Antibody mutations against an XRE family transcriptional regulator

The target, an XRE family transcriptional regulator: MKFATWLRRKRESLSYTQAFVAKNLGVTRQAIVRWENANTRPNYEMLLRLLDFYGCSNDEILEFLNTIRI

The starting antibody Fv, numbered sequentially along each chain: VH: EVQLVESGAEVKKPGASVKVSCKASGYTFTAFPMTWVRQAPGQGLEWMGWIDARRRKINYAQRLQGRVTMTTDTSTSTAYMELRSLRSDDTAVYYCARQPRLVSSPGDDSTGPWGQGTLVTVSS VL: DIQMTQSPSSLSASVGDRVTITCRASQSVIIFLNWYQQKPGKAPKLLISAIPFLRSGVPSRFSGSGSGTDFTLTISSLQPDDFATYYCQQTVSSSYTFGQGTKLEIK

Backbone model:
Amino acid sequence: MKFATWLRRKRESLSYTQAFVAKNLGVTRQAIVRWENANTRPNYEMLLRLLDFYGCSNDEILEFLNTIRI
Amino acid sequence: EVQLVESGAEVKKPGASVKVSCKASGYTFTAFPMTWVRQAPGQGLEWMGWIDARRRKINYAQRLQGRVTMTTDTSTSTAYMELRSLRSDDTAVYYCARQPRLVSSPGDDSTGPWGQGTLVTVSS
Amino acid sequence: DIQMTQSPSSLSASVGDRVTITCRASQSVIIFLNWYQQKPGKAPKLLISAIPFLRSGVPSRFSGSGSGTDFTLTISSLQPDDFATYYCQQTVSSSYTFGQGTKLEIK
């Protein structure tokens, strides 16, 4: 599964809007849109903050990182 | 208030088994994996494994594979660690620790608490 | 398993000193490196999870840096409460191994 598609599906599974996520991370909604459309990728720090906000455990985060081969 | 309360100290003979319990309160038990760590007298910390009740996943330290079993009872919010075929070098304090979030979340100062520790002494 | 090697194994320092403890991994742990503080007879306390995230309630004199295989815990101005044993831990592999510890004692 692509990085961007996984992020979008995870957000949607929690019933979060892009605006809500952006507000909680201190980024623009457009940054979330670009990540979910595979236009850009967050750096490691921002990615960890995002996955932590989504409630992912350490093992879930590692599974994700292995999938996208960062 | 998040609390992890472990079962009492135990004295065992070599070859026996021990099962330590860890009762959790103050949070949604299945939202965080439980980690077990032990510490022999005067020694450092040794990671033993973790169990994720929500995902039904378990991972044991390679050195303990085959001798350790970790389980949970979600109805009582209790984690268990059983170590079999005890040896004298298994003498240690055994800790349960709620696996922390990787990033501190706003308004959550209780991430990653540890139990008080359970002394297990193995002697002939 | 990824081996974690701390240095020094022990050190003595005075209140007000700047203290540096290092941790080296046998292979890259990216930024998945935790730092713990442990006082005698007590459970460890998490100070820093995944560089650079300082835990809530931990004094700002503690900081973590590094990536890959080489990591540093720094205490900028040592206080009496900071005398303890410090452990690093990697969480990048399925085994969450600890370093052997660094004992920080009062001079």

All structures and binding effects here are predictions, not measurements, and may be mistaken.

Step 1. Q: Is the antibody predicted to bind worse after heavy-chain R55S? A: Yes, far worse. R55 forms salt bridges with target D59 and E63 and lies against E60. The serine variant cannot be placed reliably on the target, which suggests that this acidic patch calls for a long, positive side chain.

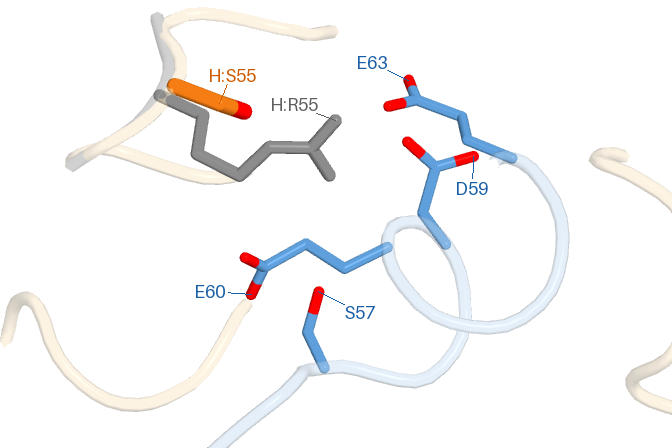
Heavy-chain R55S laid onto the earlier pose near target D59, E60 and E63, with the old side chain gray, the new orange and target residues blue. Here and below, any dashes link polar atoms that lie close in one sampled model; only those that persist from model to model count as bonds in the text.

Step 2. Q: Heavy-chain R101K would impair predicted recognition of the target. True? A: Not true; recognition is expected to improve. Lysine, like arginine, rests against target D52 and offers a positive charge beside that acid. Heavy-chain L102 gains contact with target L51, while heavy-chain R55 loses its bridge to E63. These mixed changes do not clearly explain the gain. R101K joins the current lead.

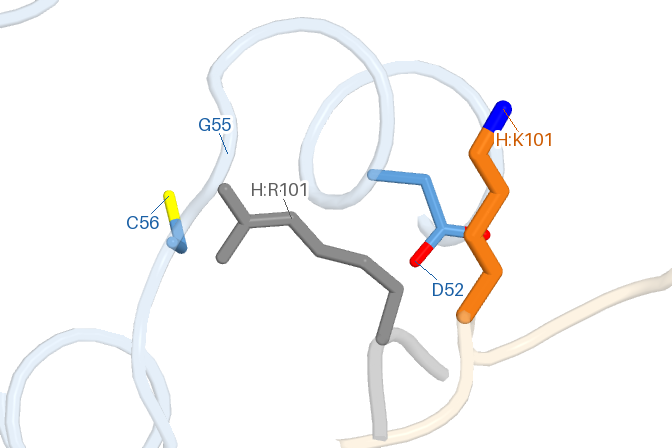
Heavy-chain R101K with target D52, G55 and C56.

Step 3. Q: Relative to the current lead, would heavy-chain Q99E be expected to raise or lower binding? A: Raise it, most likely. Glutamine hydrogen-bonds to target N58; glutamate bonds to that residue's backbone and also nestles against it. Heavy-chain P33 and W50 regain contact with target S57 and D59, respectively, so a closer fit may be responsible. Q99E is kept.

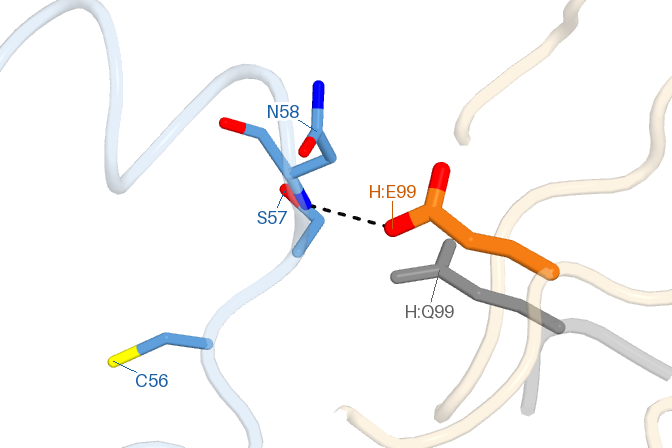
Heavy-chain Q99E with target C56, S57 and N58.

Step 4. Q: Does light-chain I30H/P52E make the current lead a worse binder in the model? A: No, a better one. I30 has no lasting contact, whereas histidine leans on target L62. Position 52 only grazes target Y44 either way. The antibody repositions, and heavy-chain R54 and R55 now hydrogen-bond to the target's G55 backbone, though R54 gives up its bridge to E60. Neither mutation can be credited alone, and both carry forward.

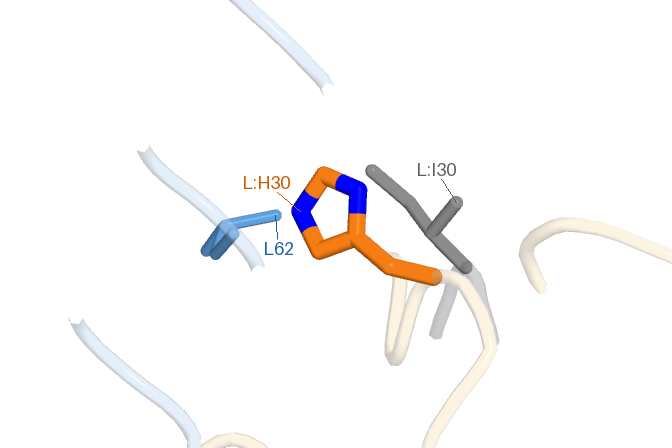
Light-chain I30H beside target L62, with the old binder laid onto the new pose.

Step 5. Q: Heavy-chain V103H/S104K would impair modelled recognition. True? A: True, and severely. V103 sits against target L48 and R49; histidine adds a hydrogen bond to E45 but leaves L48. S104 has a backbone hydrogen bond with target R49, which lysine merely brushes. Lost nonpolar contact, the lost bond or a positive charge near R49 could each contribute. The current lead stays.

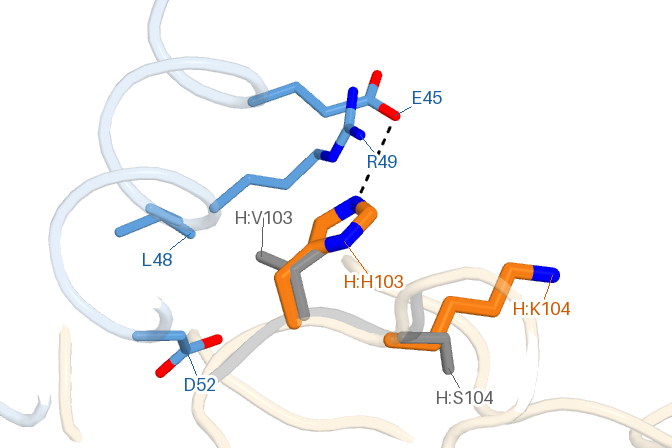
Heavy-chain V103H/S104K with target E45, L48, R49 and D52.

Step 6. Q: Should heavy-chain R54W/L102S raise or lower predicted binding? A: Lower it, by a wide margin. Tryptophan loses R54's hydrogen bond to the target's G55 backbone and finds no stable partner. L102 fits against target L48, D52 and I61, while serine only hydrogen-bonds to D52. Uncovering that nonpolar surface is plausibly costly, though the two effects cannot be separated. The pair is dropped.

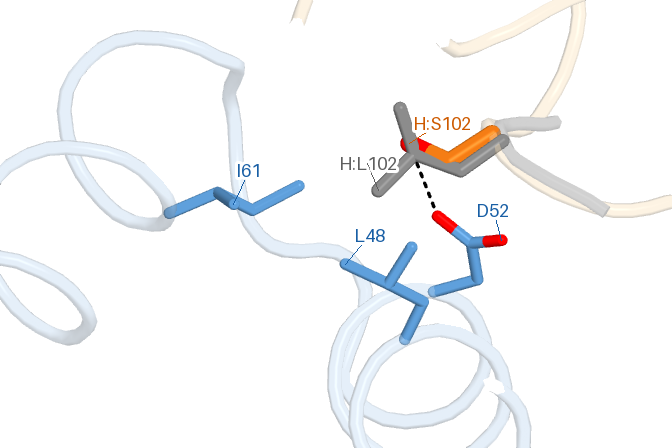
Heavy-chain L102S with target L48, D52 and I61.

Step 7. Q: Is light-chain H30F predicted to bind worse than the current lead? A: No, about the same. Both rings rest on target L62, suggesting that this contact does not depend on histidine's polar atoms. H30 remains.

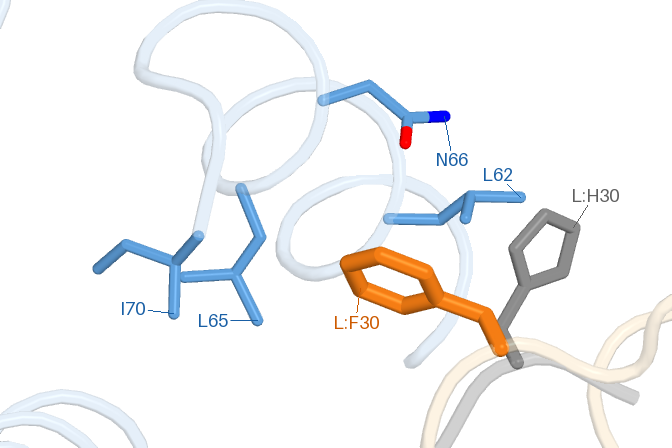
Light-chain H30F with target L62, L65, N66 and I70.

Step 8. Q: Light-chain F53S would impair computed recognition. True? A: Not true; recognition stays roughly steady. F53 covers target Y44, E45 and L48, while serine just skims L48. Light-chain I31 and A50 pick up contacts with Y44, which may compensate for the missing ring. The current lead keeps F53.

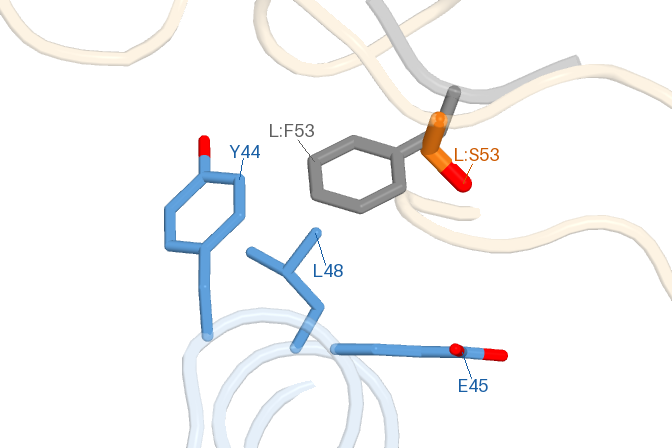
Light-chain F53S with target Y44, E45 and L48.

Step 9. Q: Would heavy-chain R54K/R55K be expected to raise or lower binding? A: Neither; it likely changes little. Both arginines hydrogen-bond to the target's G55 backbone. K54 loses that bond; K55 keeps it but lets go of target S57 and E60. Given step 1, a long, positive side chain at 55 may matter more than arginine itself. The arginines stay.

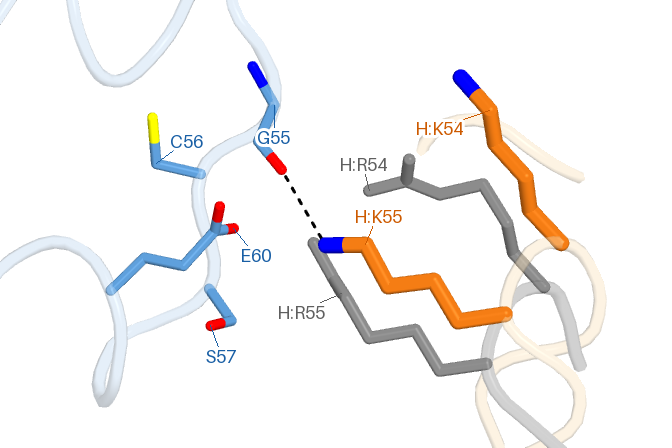
Heavy-chain R54K/R55K with target G55, C56, S57 and E60.

Step 10. Q: Is the antibody a worse predicted binder after heavy-chain L102I/S104E? A: Yes, much worse. Isoleucine holds on to target D52 but loses leucine's contacts with L48 and I61. Glutamate forfeits S104's backbone hydrogen bond with target R49, despite the complementary charge. Shape may count as much as hydrophobicity at 102, but either mutation could be responsible. Neither is kept.

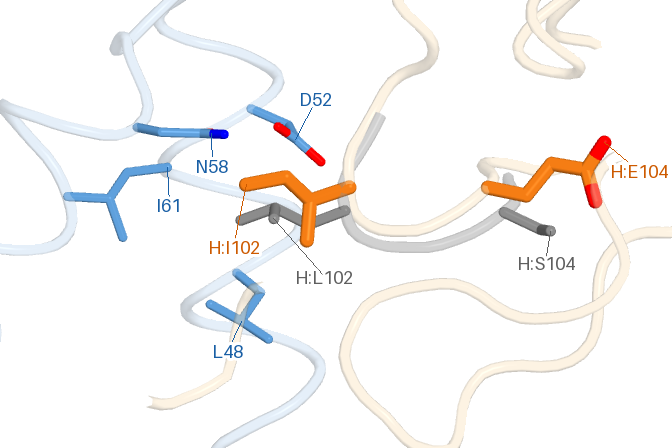
Heavy-chain L102I/S104E with target L48, D52, N58 and I61.

Step 11. Q: Heavy-chain L102W with light-chain F32I would impair predicted recognition. True? A: True, recognition is expected to suffer. Tryptophan keeps target L48 and D52 and spreads toward C56, S57 and N58, but leaves I61. F32 lies against target N58, I61 and L62, whereas isoleucine only grazes Y44 and N58. The antibody settles differently and loses its bonds to the target's G55 backbone. With both positions off I61, the added contacts apparently fall short. The current lead stands.

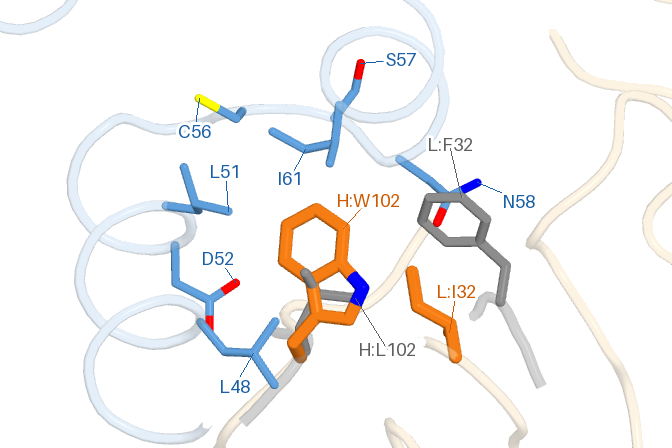
Heavy-chain L102W and light-chain F32I with target L48, L51, D52, C56, S57, N58 and I61.

Step 12. Q: Would light-chain A50D/F53E raise or lower modelled binding? A: Lower it sharply. A50 lightly touches target L48, and F53 spans Y44, E45 and L48; the variant has no dependable placement. Since serine is tolerated at 53, the likelier problem is negative charge, from either acid or both, beside nonpolar L48 and acidic E45. The pair is discarded.

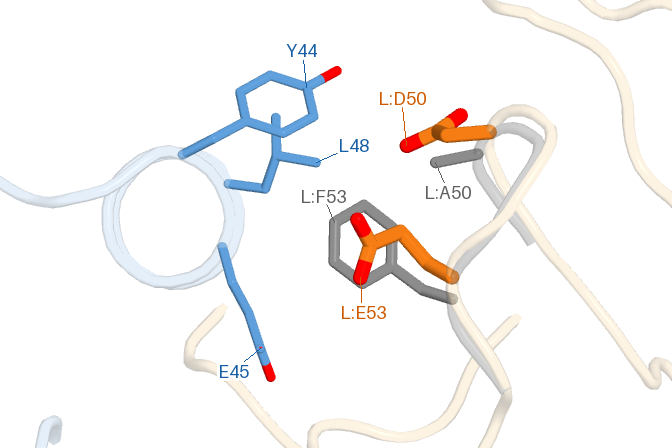
Light-chain A50D/F53E laid onto the earlier pose near target Y44, E45 and L48.

Step 13. Q: Is light-chain F53Y computed to bind worse than the current lead? A: No, about equally well. Tyrosine meets target Y44, E45 and L48 just as phenylalanine does, and its hydroxyl brings no evident benefit. F53 is retained.

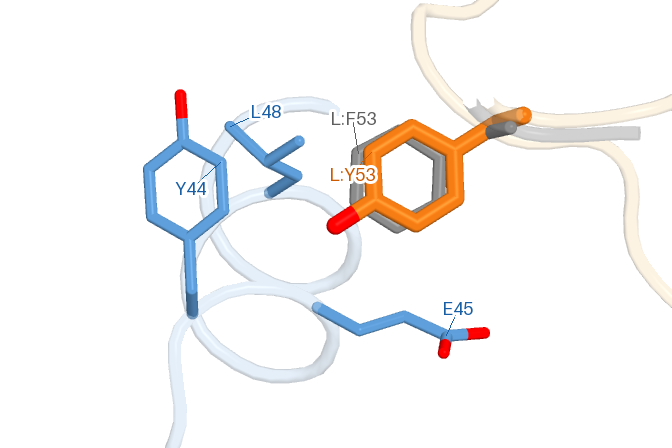
Light-chain F53Y with target Y44, E45 and L48.

Step 14. Q: Light-chain A50V would impair predicted recognition. True? A: Not true; recognition should improve. Alanine scarcely reaches target L48, while valine's extra methyl groups sit against it. Better nonpolar packing probably explains the gain, which comes even as heavy-chain R55 loses its bridge to target E60. A50V joins the current lead.

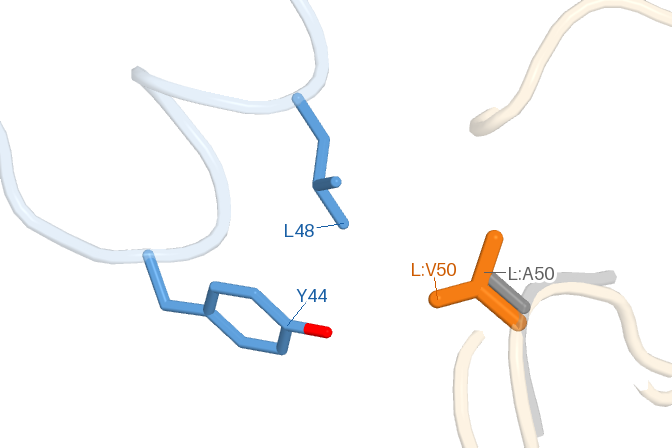
Light-chain A50V with target Y44 and L48.

Step 15. Q: Would light-chain E52D be expected to raise or lower binding? A: Lower it, most likely. Glutamate brushes target Y44, and the shorter aspartate makes no persistent contact. Light-chain V50 and F53 both lose target L48, and F53 also loses Y44. The charge is unchanged, so the cost may lie in how the loop sits. Light-chain E52 stays.

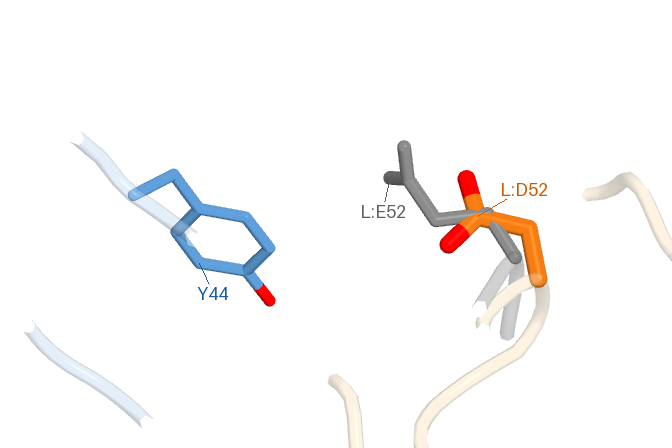
Light-chain E52D beside target Y44.

Step 16. Q: Is the antibody predicted to bind worse after heavy-chain L102D? A: Yes, far worse. Aspartate keeps the backbone hydrogen bond with target D52 but abandons L48 and I61, and it puts a negative charge close to D52's own. Repulsion and lost nonpolar packing probably act together. L102 remains.

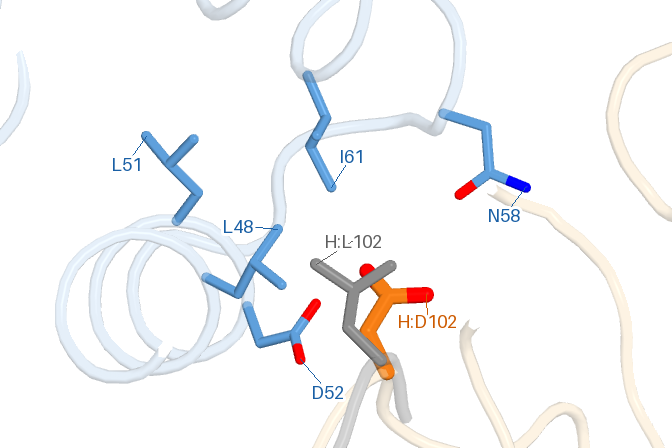
Heavy-chain L102D with target L48, L51, D52, N58 and I61.

The best design overall comes from step 14, carrying heavy-chain Q99E/R101K and light-chain I30H/A50V/P52E. Its interface is modelled with confidence, and it is predicted to bind far better than the starting antibody.

Its sequence: VH: EVQLVESGAEVKKPGASVKVSCKASGYTFTAFPMTWVRQAPGQGLEWMGWIDARRRKINYAQRLQGRVTMTTDTSTSTAYMELRSLRSDDTAVYYCAREPKLVSSPGDDSTGPWGQGTLVTVSS VL: DIQMTQSPSSLSASVGDRVTITCRASQSVHIFLNWYQQKPGKAPKLLISVIEFLRSGVPSRFSGSGSGTDFTLTISSLQPDDFATYYCQQTVSSSYTFGQGTKLEIK

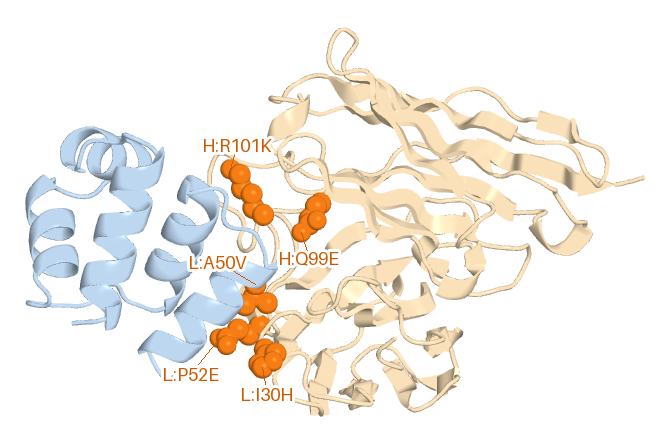
The final complex, with the target pale blue, the binder pale orange and side chains that differ from the start as orange spheres.

The predictions favor well-fitted nonpolar side chains over the target's helical surface at L48, I61 and L62: leucine at heavy-chain 102, valine at heavy-chain 103 and light-chain 50, and phenylalanine at light-chain 32. Every variant replacing heavy-chain L102 fares worse, though only aspartate is tested alone, and heavy-chain 103 and light-chain 32 change only in pairs. Light-chain 30 accepts histidine or phenylalanine, and light-chain 53 accepts phenylalanine, tyrosine or serine.

Around that surface, they favor lysine at heavy-chain 101 beside target D52, glutamate at heavy-chain 99, and arginine or lysine at heavy-chain 55 near the target's G55 loop. The best design also keeps backbone hydrogen bonds from heavy-chain 102–104 to target D52 and R49, and from light-chain T91 to target N58. The predictions argue against an acid at heavy-chain 102, paired acids at light-chain 50 and 53, serine at heavy-chain 55, and shortening light-chain E52 to aspartate.